# Shaping an antibody against a YCII-related protein

A glutamate projects from a helix of the YCII-related domain-containing protein of an Intrasporangiaceae bacterium, and both chains of our starting antibody Fv meet at its charged side chain. All structures and binding effects here are computed predictions, not experimental findings.

Target: MPHYLLSVHHGDDNALPPGVDPESVYAAVEAFNQRLVEEGSMVFAGGLMPASTARLAHRGGEVTEGPKVQADEYMGGFWVVDVPDDQAALELAKAAVATGCSWAIEVRPFQAM

Starting antibody: VH: QVQLVQSGAEVKKPGSSVKVSCKASGGEFNNRVISWVRQAPGQGLEWMGWIVIFNGITNYAQKFQGRVIITADESSNTAYMELNSLKSEDTAVYYCAKIVFEGENIFSEGYARWFDIWGQGTMVTVSS VL: DIVLTQTPLSLPVSLGDQASISCRSSQSLLYSNGNNQLHWYLQKPGQSPKLLIYKASDRASGVPDRFSGSGSGTDFTLKISRVEAEDLGVYFCSQSLSPSKFTFGAGTKLELK

The two are predicted to dock like this:
């Protein structure tokens, strides 16, 4: 306890930041994930399909296509981490940014249950 | 066309350390993930660890954790492998090799991984 | 640890022979994405290893089509349709299934009778 969401945002089709080799980013994220597991901080992590695959379910049962909001970037993946406090979560987010996976990592605490 | 060029052969005494360099050159957008693999005389291949050159992130084989330090200098595109507390059993050719990580995205369940380019090898001899 | 067992350990041939080398894994090397994490390398005398086949069946750039890889799961084969003098040396299979661990077979020495 508590939990934090660390989210990755990408441009169209989950594009990585330019100027960094995708293979290097993949390796760096793999090492980061292994660190989270070894430290006991990993709760869950996952990648999302591109925002173009999103669907919206509306009141009244209608389903439409597309992301809820048109934007320059969309969430492409995330980690849920279990760390003592905001400072620990931010240190993990800095390590995540260092992998080159995103220009920034958004950190949000989960509500208490 | 990436090339990996390693530093020259070393003769060391037991208990000392060795540091081998591996300079990557060629290709324009080639950030590199460099692995170290060793081969004792007449023996098979043994993976030691890898490093992402641009940010210094490492992953070590469990057998070598605590004894090997892999570092990088992004500006010269060079990786280094330092092996401490040398024993005669550490006598081997040490190779650097570029790892390919093939996957669809940063959260892929698993990447295809292989060594597509190898350095020429560095002989390290540990003898009293 | 994933053990790779290569057979035979020594394969004497005449030039022009067909050669076949087996690699058996203690665990399935098939990822959920359908790729086998099994690769083949050739080490000629006095040289570093060189990639021949990756993902069980894909030839590396510049590798002649007389080399072919096959198999899936636990059983893999490298075939040379007509052995040439430049093909002599030690062949290694390697697996990359585990994120932080690579292992190699013991090698098969292809040598002249």
């Amino acid at each position: 306890m508590p939990h934090y969401l660390l989210s990755v945002h990408h441009g169209d089709d989950n594009a990585l930041p330019p100027g960094v080799d995708p293979e290097s980013v993949y390796a760096a994220v793999e090492a980061f994930n292994q660190r989270l597991v070894e430290e006991g901080s990993m709760v869950f992590a996952g990648g999302l399909m591109p925002a173009s695959t999103a669907r919206l379910a509306h009141r009244g049962g209608e389903v439409t296509e597309g992301p809820k909001v048109q934007a320059d970037e969309y969430m492409g993946g995330f980690w849920v981490v279990d760390v003592p406090d905001d400072q620990a979560a931010l240190e993990l987010a800095k390590a995540a940014v260092a992998t080159g996976c995103s220009w920034a990592i958004e950190v949000r605490p989960f509500q208490a249950m | 066309q990436v090339q990996l060029v390693q530093s020259g052969a070393e003769v060391k005494k037991p208990g000392s350390s060795v540091k081998v360099s591996c300079k990557a050159s060629g290709g324009e957008f080639n950030n590199r993930v460099i692995s170290w693999v060793r081969q004792a005389p007449g023996q098979g291949l043994e993976w030691m660890g890898w490093i992402v050159i641009f940010n210094g992130i490492t992953n070590y084989a469990q057998k070598f954790q605590g004894r090997v330090i892999i570092t990088a200098d992004e500006s010269s595109n060079t990786a280094y492998m330092e092996l401490n507390s040398l024993k005669s059993e550490d006598t081997a050719v040490y190779y650097c090799a570029k790892i390919v990580f093939e996957g669809e995205n940063i959260f892929s369940e698993g990447y295809a991984r292989w060594f597509d380019i190898w350095g020429q090898g560095t002989m390290v001899t540990v003898s009293s | 640890d994933i053990v790779l067992t290569q057979t035979p350990l020594s394969l004497p041939v005449s030039l022009g022979d067909q050669a076949s080398i087996s690699c058996r894994s203690s665990q399935s090397l098939l990822y959920s994405n359908g790729n086998n994490q099994l690769h083949w390398y050739l080490q000629k005398p006095g040289q570093s290893p060189k990639l021949l086949i990756y993902k069980a069946s894909d030839r590396a750039s510049g590798v002649p089509d007389r080399f072919s890889g096959s198999g899936s799961g636990t059983d893999f084969t490298l075939k040379i349709s007509r052995v040439e003098a430049e093909d002599l040396g030690v062949y290694f299979c390697s697996q990359s299934l585990s994120p932080s661990k690579f292992t190699f077979g013991a090698g098969t020495k292809l040598e002249l009778k």

Numbering runs sequentially along each chain rather than by an antibody scheme. Antibody residues are marked heavy-chain or light-chain; unmarked ones, like that glutamate, E30, are the target's. Each trial mutates the template, the best design so far.

## Trial 1: heavy-chain F54L and R113K

Heavy-chain F54 rests against V20 and S24, and heavy-chain R113 forms a salt bridge with E30. Computed binding is about unchanged, and the template stays. Lysine keeps the bridge while leucine makes no lasting contact, suggesting that the charge is adequately replaced and the ring contributes little here.

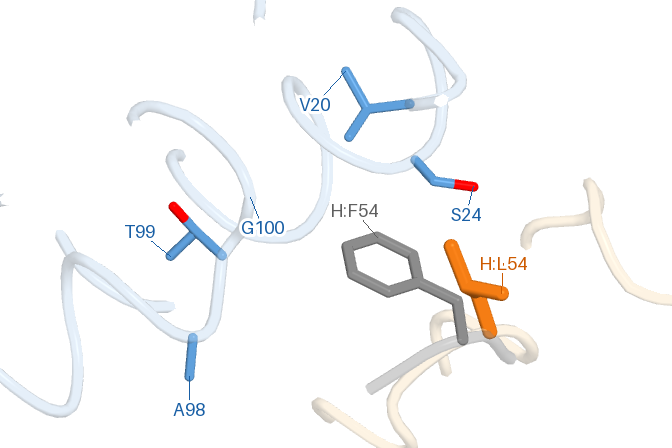
Heavy-chain F54L near V20, S24 and T99, with the old side chain gray, the new one orange and target residues blue. Each close-up shows one of several predicted models, with close polar atoms joined by dashes; some don't hold up in repeat predictions, and the text doesn't count them.

## Trial 2: heavy-chain F101W and F107Y

Heavy-chain F101 lies along E23, Y26 and A27; heavy-chain F107 covers a surface including V8, G47 and G77. The pair scores above the template and replaces it. Tryptophan adds a hydrogen bond to E30, while tyrosine bonds to H10 and the backbone of G76 and G77. Either ring may help by combining packing with a polar group.

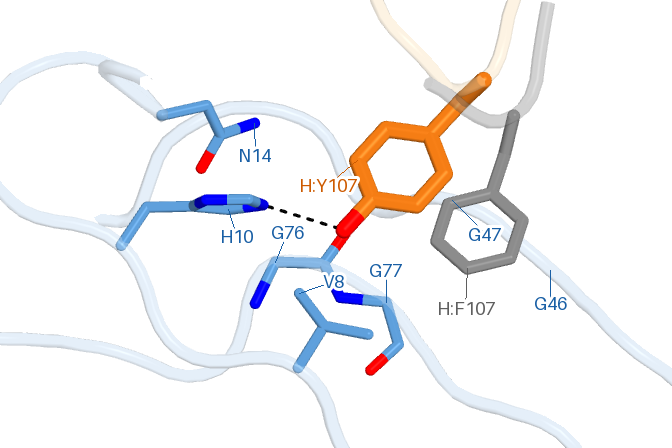
Heavy-chain F107Y with H10, G47, G76 and G77.

## Trial 3: heavy-chain F29Y and light-chain P99I

Heavy-chain F29 has no consistent target contact, and light-chain P99 touches E30. Computed binding goes up, so both mutations carry forward. Tyrosine reaches V20, D21 and P22, and isoleucine spans E30, A31 and Q34. The wider coverage probably outweighs a lost hydrogen bond from heavy-chain N59 to Q34.

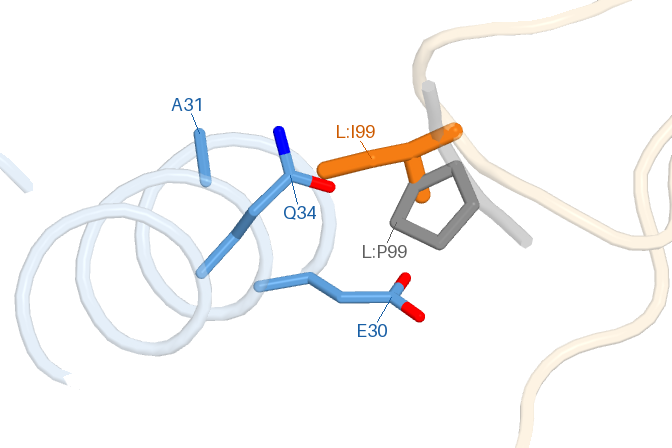
Light-chain P99I with E30, A31 and Q34.

## Trial 4: heavy-chain R32K, N59S, W101F and I106W

Heavy-chain R32 grazes D21 and S24, and heavy-chain N59 grazes Q34. Heavy-chain W101 bonds to E23 and E30, while heavy-chain I106 nestles among L16, V25, Y26 and C101. The variant scores far below the template. It cannot be placed reliably on the target, so contacts offer no explanation.

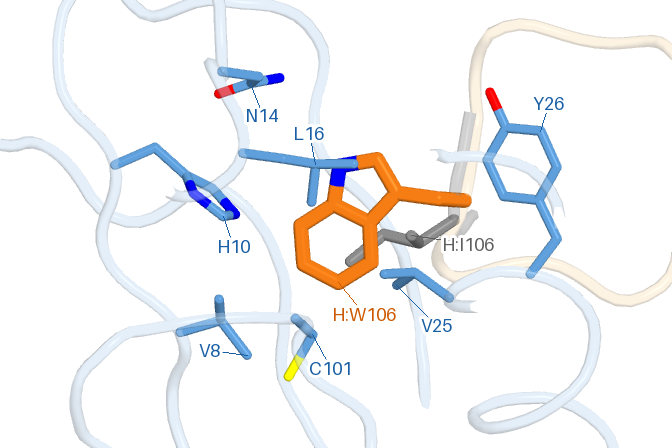
Heavy-chain I106W with L16, V25, Y26 and C101.

## Trial 5: heavy-chain V33N, V52T, F54Q and N55V

Heavy-chain V33, V52 and F54 surround the target's S24, and heavy-chain N55 bonds to the A98 backbone. These mutations are predicted to destabilize the complex and are dropped. Asparagine and glutamine find new hydrogen bonds, but the A98 bond disappears and heavy-chain Y29 leaves V20 and P22. The new bonds may not repay the cost of removing water from polar groups.

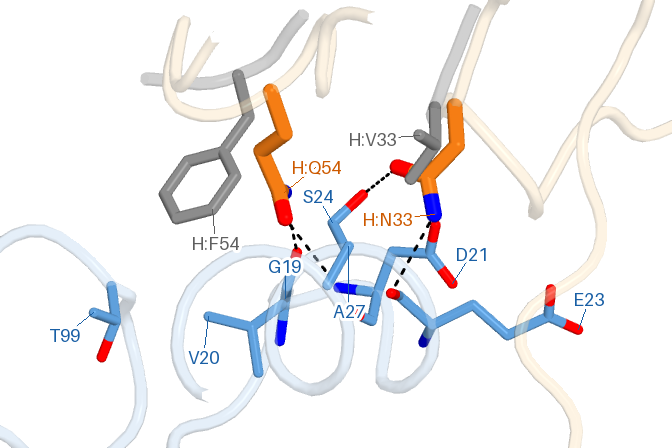
Heavy-chain F54Q and V33N with G19, D21, E23 and S24.

## Trial 6: heavy-chain Y29F and W101F

Heavy-chain Y29 covers V20 through P22, and heavy-chain W101 hydrogen-bonds to E30. With both returned to phenylalanine, computed binding goes down sharply. Those contacts vanish, though the backbone bond to E23 survives. Phenylalanine probably lacks the needed reach or hydrogen-bond donor, but the loss cannot be divided between the positions.

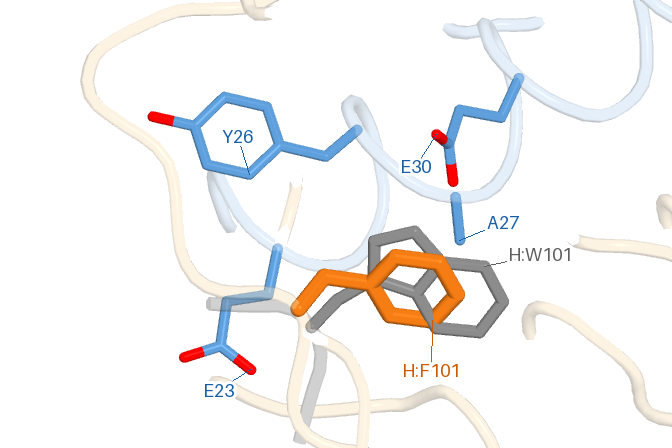
Heavy-chain W101F with E23, Y26, A27 and E30.

## Trial 7: heavy-chain R32K and V52I

Heavy-chain R32 only brushes D21 and S24, while heavy-chain V52 sits against S24. This pair scores below the template. Isoleucine extends to A27 and A28, but heavy-chain V33 and W50 lose the target's A27, and heavy-chain Y107 loses its G76 bond. Losses elsewhere may outweigh the local gain.

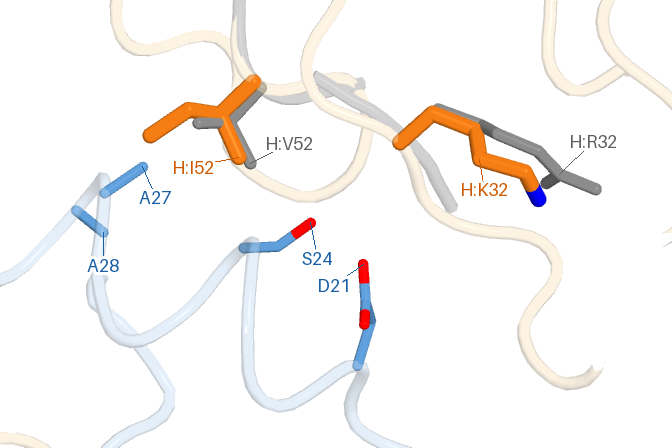
Heavy-chain V52I and R32K with D21, S24, A27 and A28.

## Trial 8: heavy-chain Y29F, I106M, Y107V and Y111H

Heavy-chain Y29 meets V20 through P22, and heavy-chain I106 and Y111 both touch the target's Y26. Heavy-chain Y107 bonds to H10, G76 and G77. Computed binding goes down. Methionine shifts toward V8 and G77 and histidine bonds to E30, but phenylalanine and valine both disengage, which plausibly accounts for the decline.

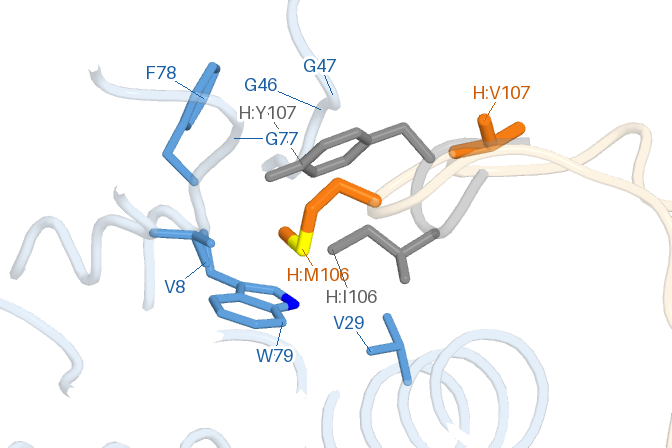
Heavy-chain I106M and Y107V with V8, G77, F78 and W79.

## Trial 9: heavy-chain Y29N, W101Y, Y111T and R113E

Heavy-chain Y29 lies over V20 through P22, while heavy-chain W101, Y111 and R113 converge on the target's E30. The set is predicted to destabilize the complex greatly, and no dependable arrangement emerges. Repulsion between the new glutamate and E30 is a possible cause, untested on its own.

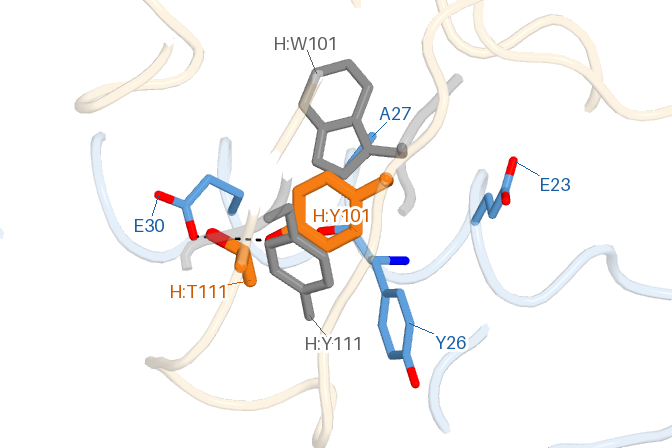
Heavy-chain W101Y and Y111T with E23, Y26 and E30.

## Trial 10: heavy-chain F54Y and G103P

Heavy-chain F54 contacts S24 and T99, and heavy-chain G103 skims Y26. The result scores below the template. The new tyrosine bonds to the T99 and G100 backbone, and proline presses against Y26. However, heavy-chain Y107 loses its G76 and G77 bonds, perhaps because proline reshapes their shared loop.

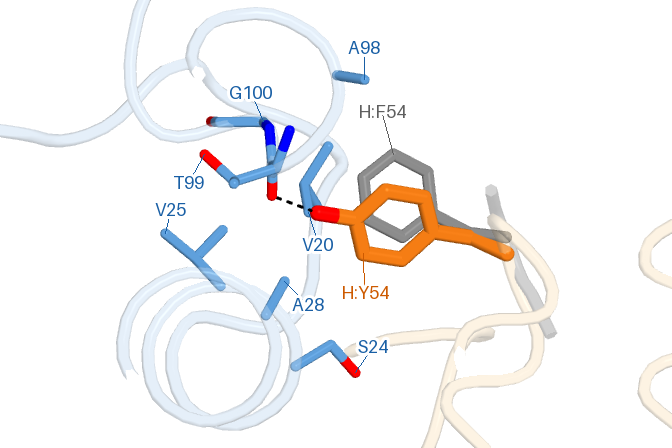
Heavy-chain F54Y with V20, S24, T99 and G100.

## Trial 11: heavy-chain E104I and R113H

The backbone of heavy-chain E104 bonds to Y26, and heavy-chain R113 pairs with E30. After the swap, computed binding goes down. Isoleucine loses touch, histidine offers a hydrogen bond in place of the salt bridge, and heavy-chain Y107 loses its bonds to the target backbone. Both weaker charge pairing and a shifted loop could contribute.

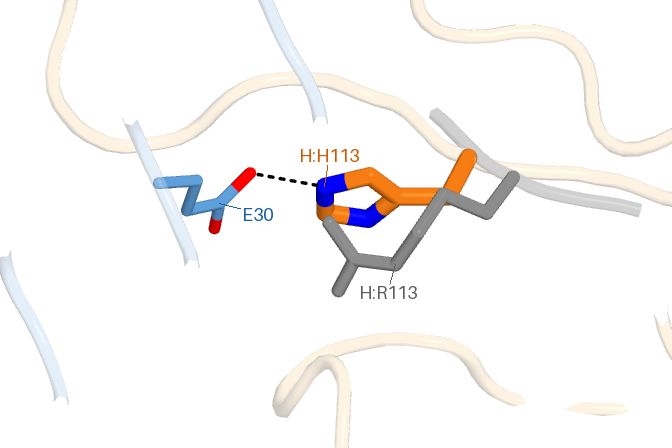
Heavy-chain R113H with E30.

## Trial 12: heavy-chain F54I and light-chain I99Y

Heavy-chain F54 touches S24 and T99; light-chain I99 lies across E30, A31 and Q34. The variant scores far below the template. Tyrosine turns to N33, the new isoleucine scarcely reaches S24, and heavy-chain Y29 loses its whole patch. The bulkier light-chain residue may tilt the antibody.

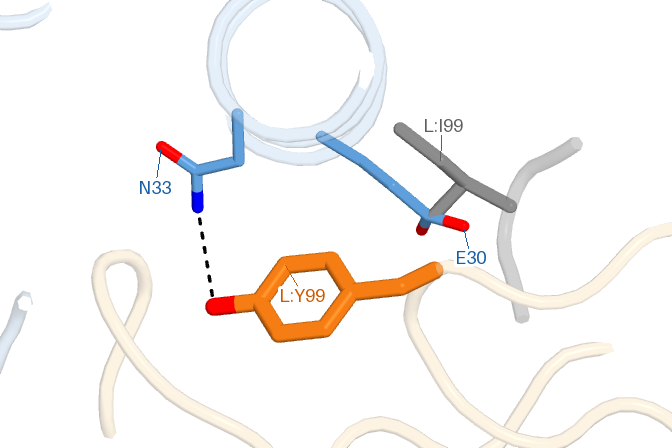
Light-chain I99Y with E30 and N33, the old antibody overlaid on the new pose.

## Trial 13: heavy-chain W101N and Y107T

Heavy-chain W101 lines the helix from E23 to E30, and heavy-chain Y107 lies against H10 and the strand glycines. Computed binding goes down steeply. The antibody's placement is uncertain, but small polar side chains presumably cannot fill the space these rings occupy.

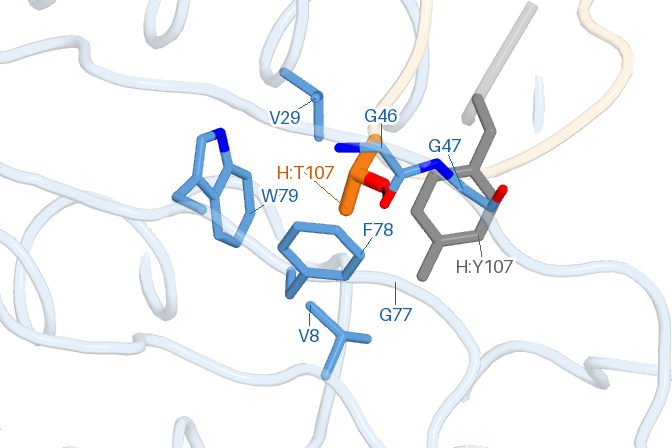
Heavy-chain Y107T with V8, G47, G77 and W79.

## Trial 14: heavy-chain V33I, V52I and I57M, and light-chain Y31L

Heavy-chain V33, V52 and I57 together cover the target's S24, A27 and A28, while light-chain Y31 has no regular partner. The mutations are predicted to stabilize the complex and enter the template. Heavy-chain I33 adds E23, heavy-chain I52 adds A27 and A28, methionine keeps A28, and leucine stays unengaged.

Heavy-chain V52I also appears in trial 7, but here heavy-chain position 33 retains A27. The benefit may therefore depend on how neighbors fit together.

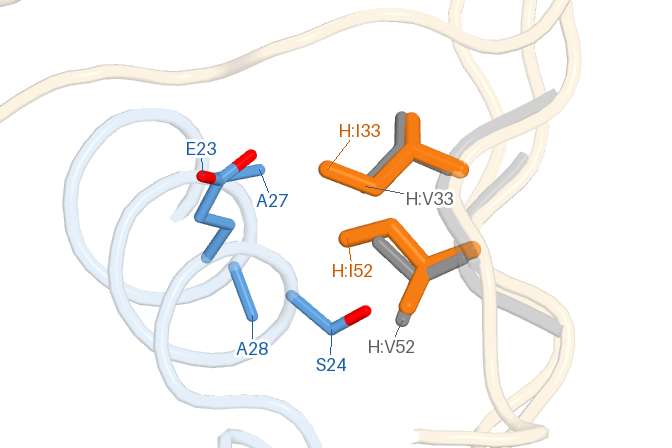
Heavy-chain V33I and V52I with E23, S24, A27 and A28.

## Trial 15: heavy-chain G110D and light-chain K101N

Neither original residue holds a target contact. The variant scores about level with the template, which is retained. Both replacements also stay off the target, probably explaining the indifference, although light-chain S100 gains a hydrogen bond to Q34.

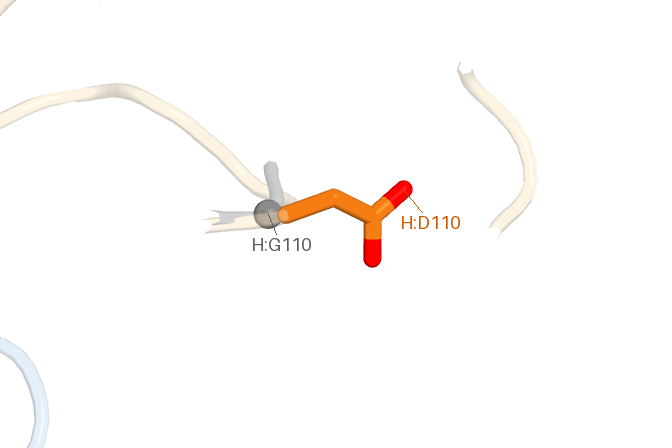
Heavy-chain G110D, with no target residue near enough to draw.

## The resulting antibody

The best design comes from trial 14 and scores far above the start. It carries heavy-chain F29Y, V33I, V52I, I57M, F101W and F107Y, with light-chain Y31L and P99I.

Final antibody: VH: QVQLVQSGAEVKKPGSSVKVSCKASGGEYNNRIISWVRQAPGQGLEWMGWIIIFNGMTNYAQKFQGRVIITADESSNTAYMELNSLKSEDTAVYYCAKIVWEGENIYSEGYARWFDIWGQGTMVTVSS VL: DIVLTQTPLSLPVSLGDQASISCRSSQSLLLSNGNNQLHWYLQKPGQSPKLLIYKASDRASGVPDRFSGSGSGTDFTLKISRVEAEDLGVYFCSQSLSISKFTFGAGTKLELK

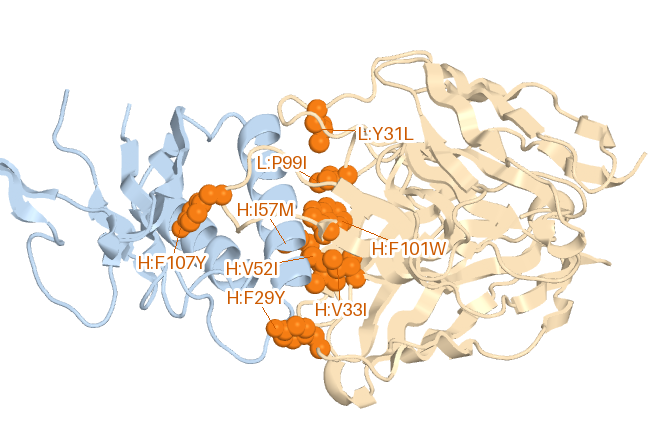
The final complex, with the target pale blue, the antibody pale orange and side chains that differ from the start as orange spheres.

## What this target wants

The predictions favor large rings that also hydrogen-bond: heavy-chain W101 along the helix to E30, and heavy-chain Y107 against H10, G76 and G77, where glycine leaves the backbone accessible. They also favor a positive charge facing E30, either arginine or apparently lysine at heavy-chain 113. Heavy-chain I106 and Y111 supply packing around the target's Y26.

Around this core, the preferred design fits aliphatic side chains at heavy-chain 33, 52 and 57 over the small S24, A27 and A28. Heavy-chain Y29 covers V20 through P22, and light-chain I99 covers E30, A31 and Q34.

The predictions discourage shrinking the core rings, making the aliphatic patch polar, removing the positive charge, or placing tyrosine at light-chain 99. New hydrogen bonds are no sure gain when established contacts are lost. Because every trial combines mutations, each single-position preference remains an inference.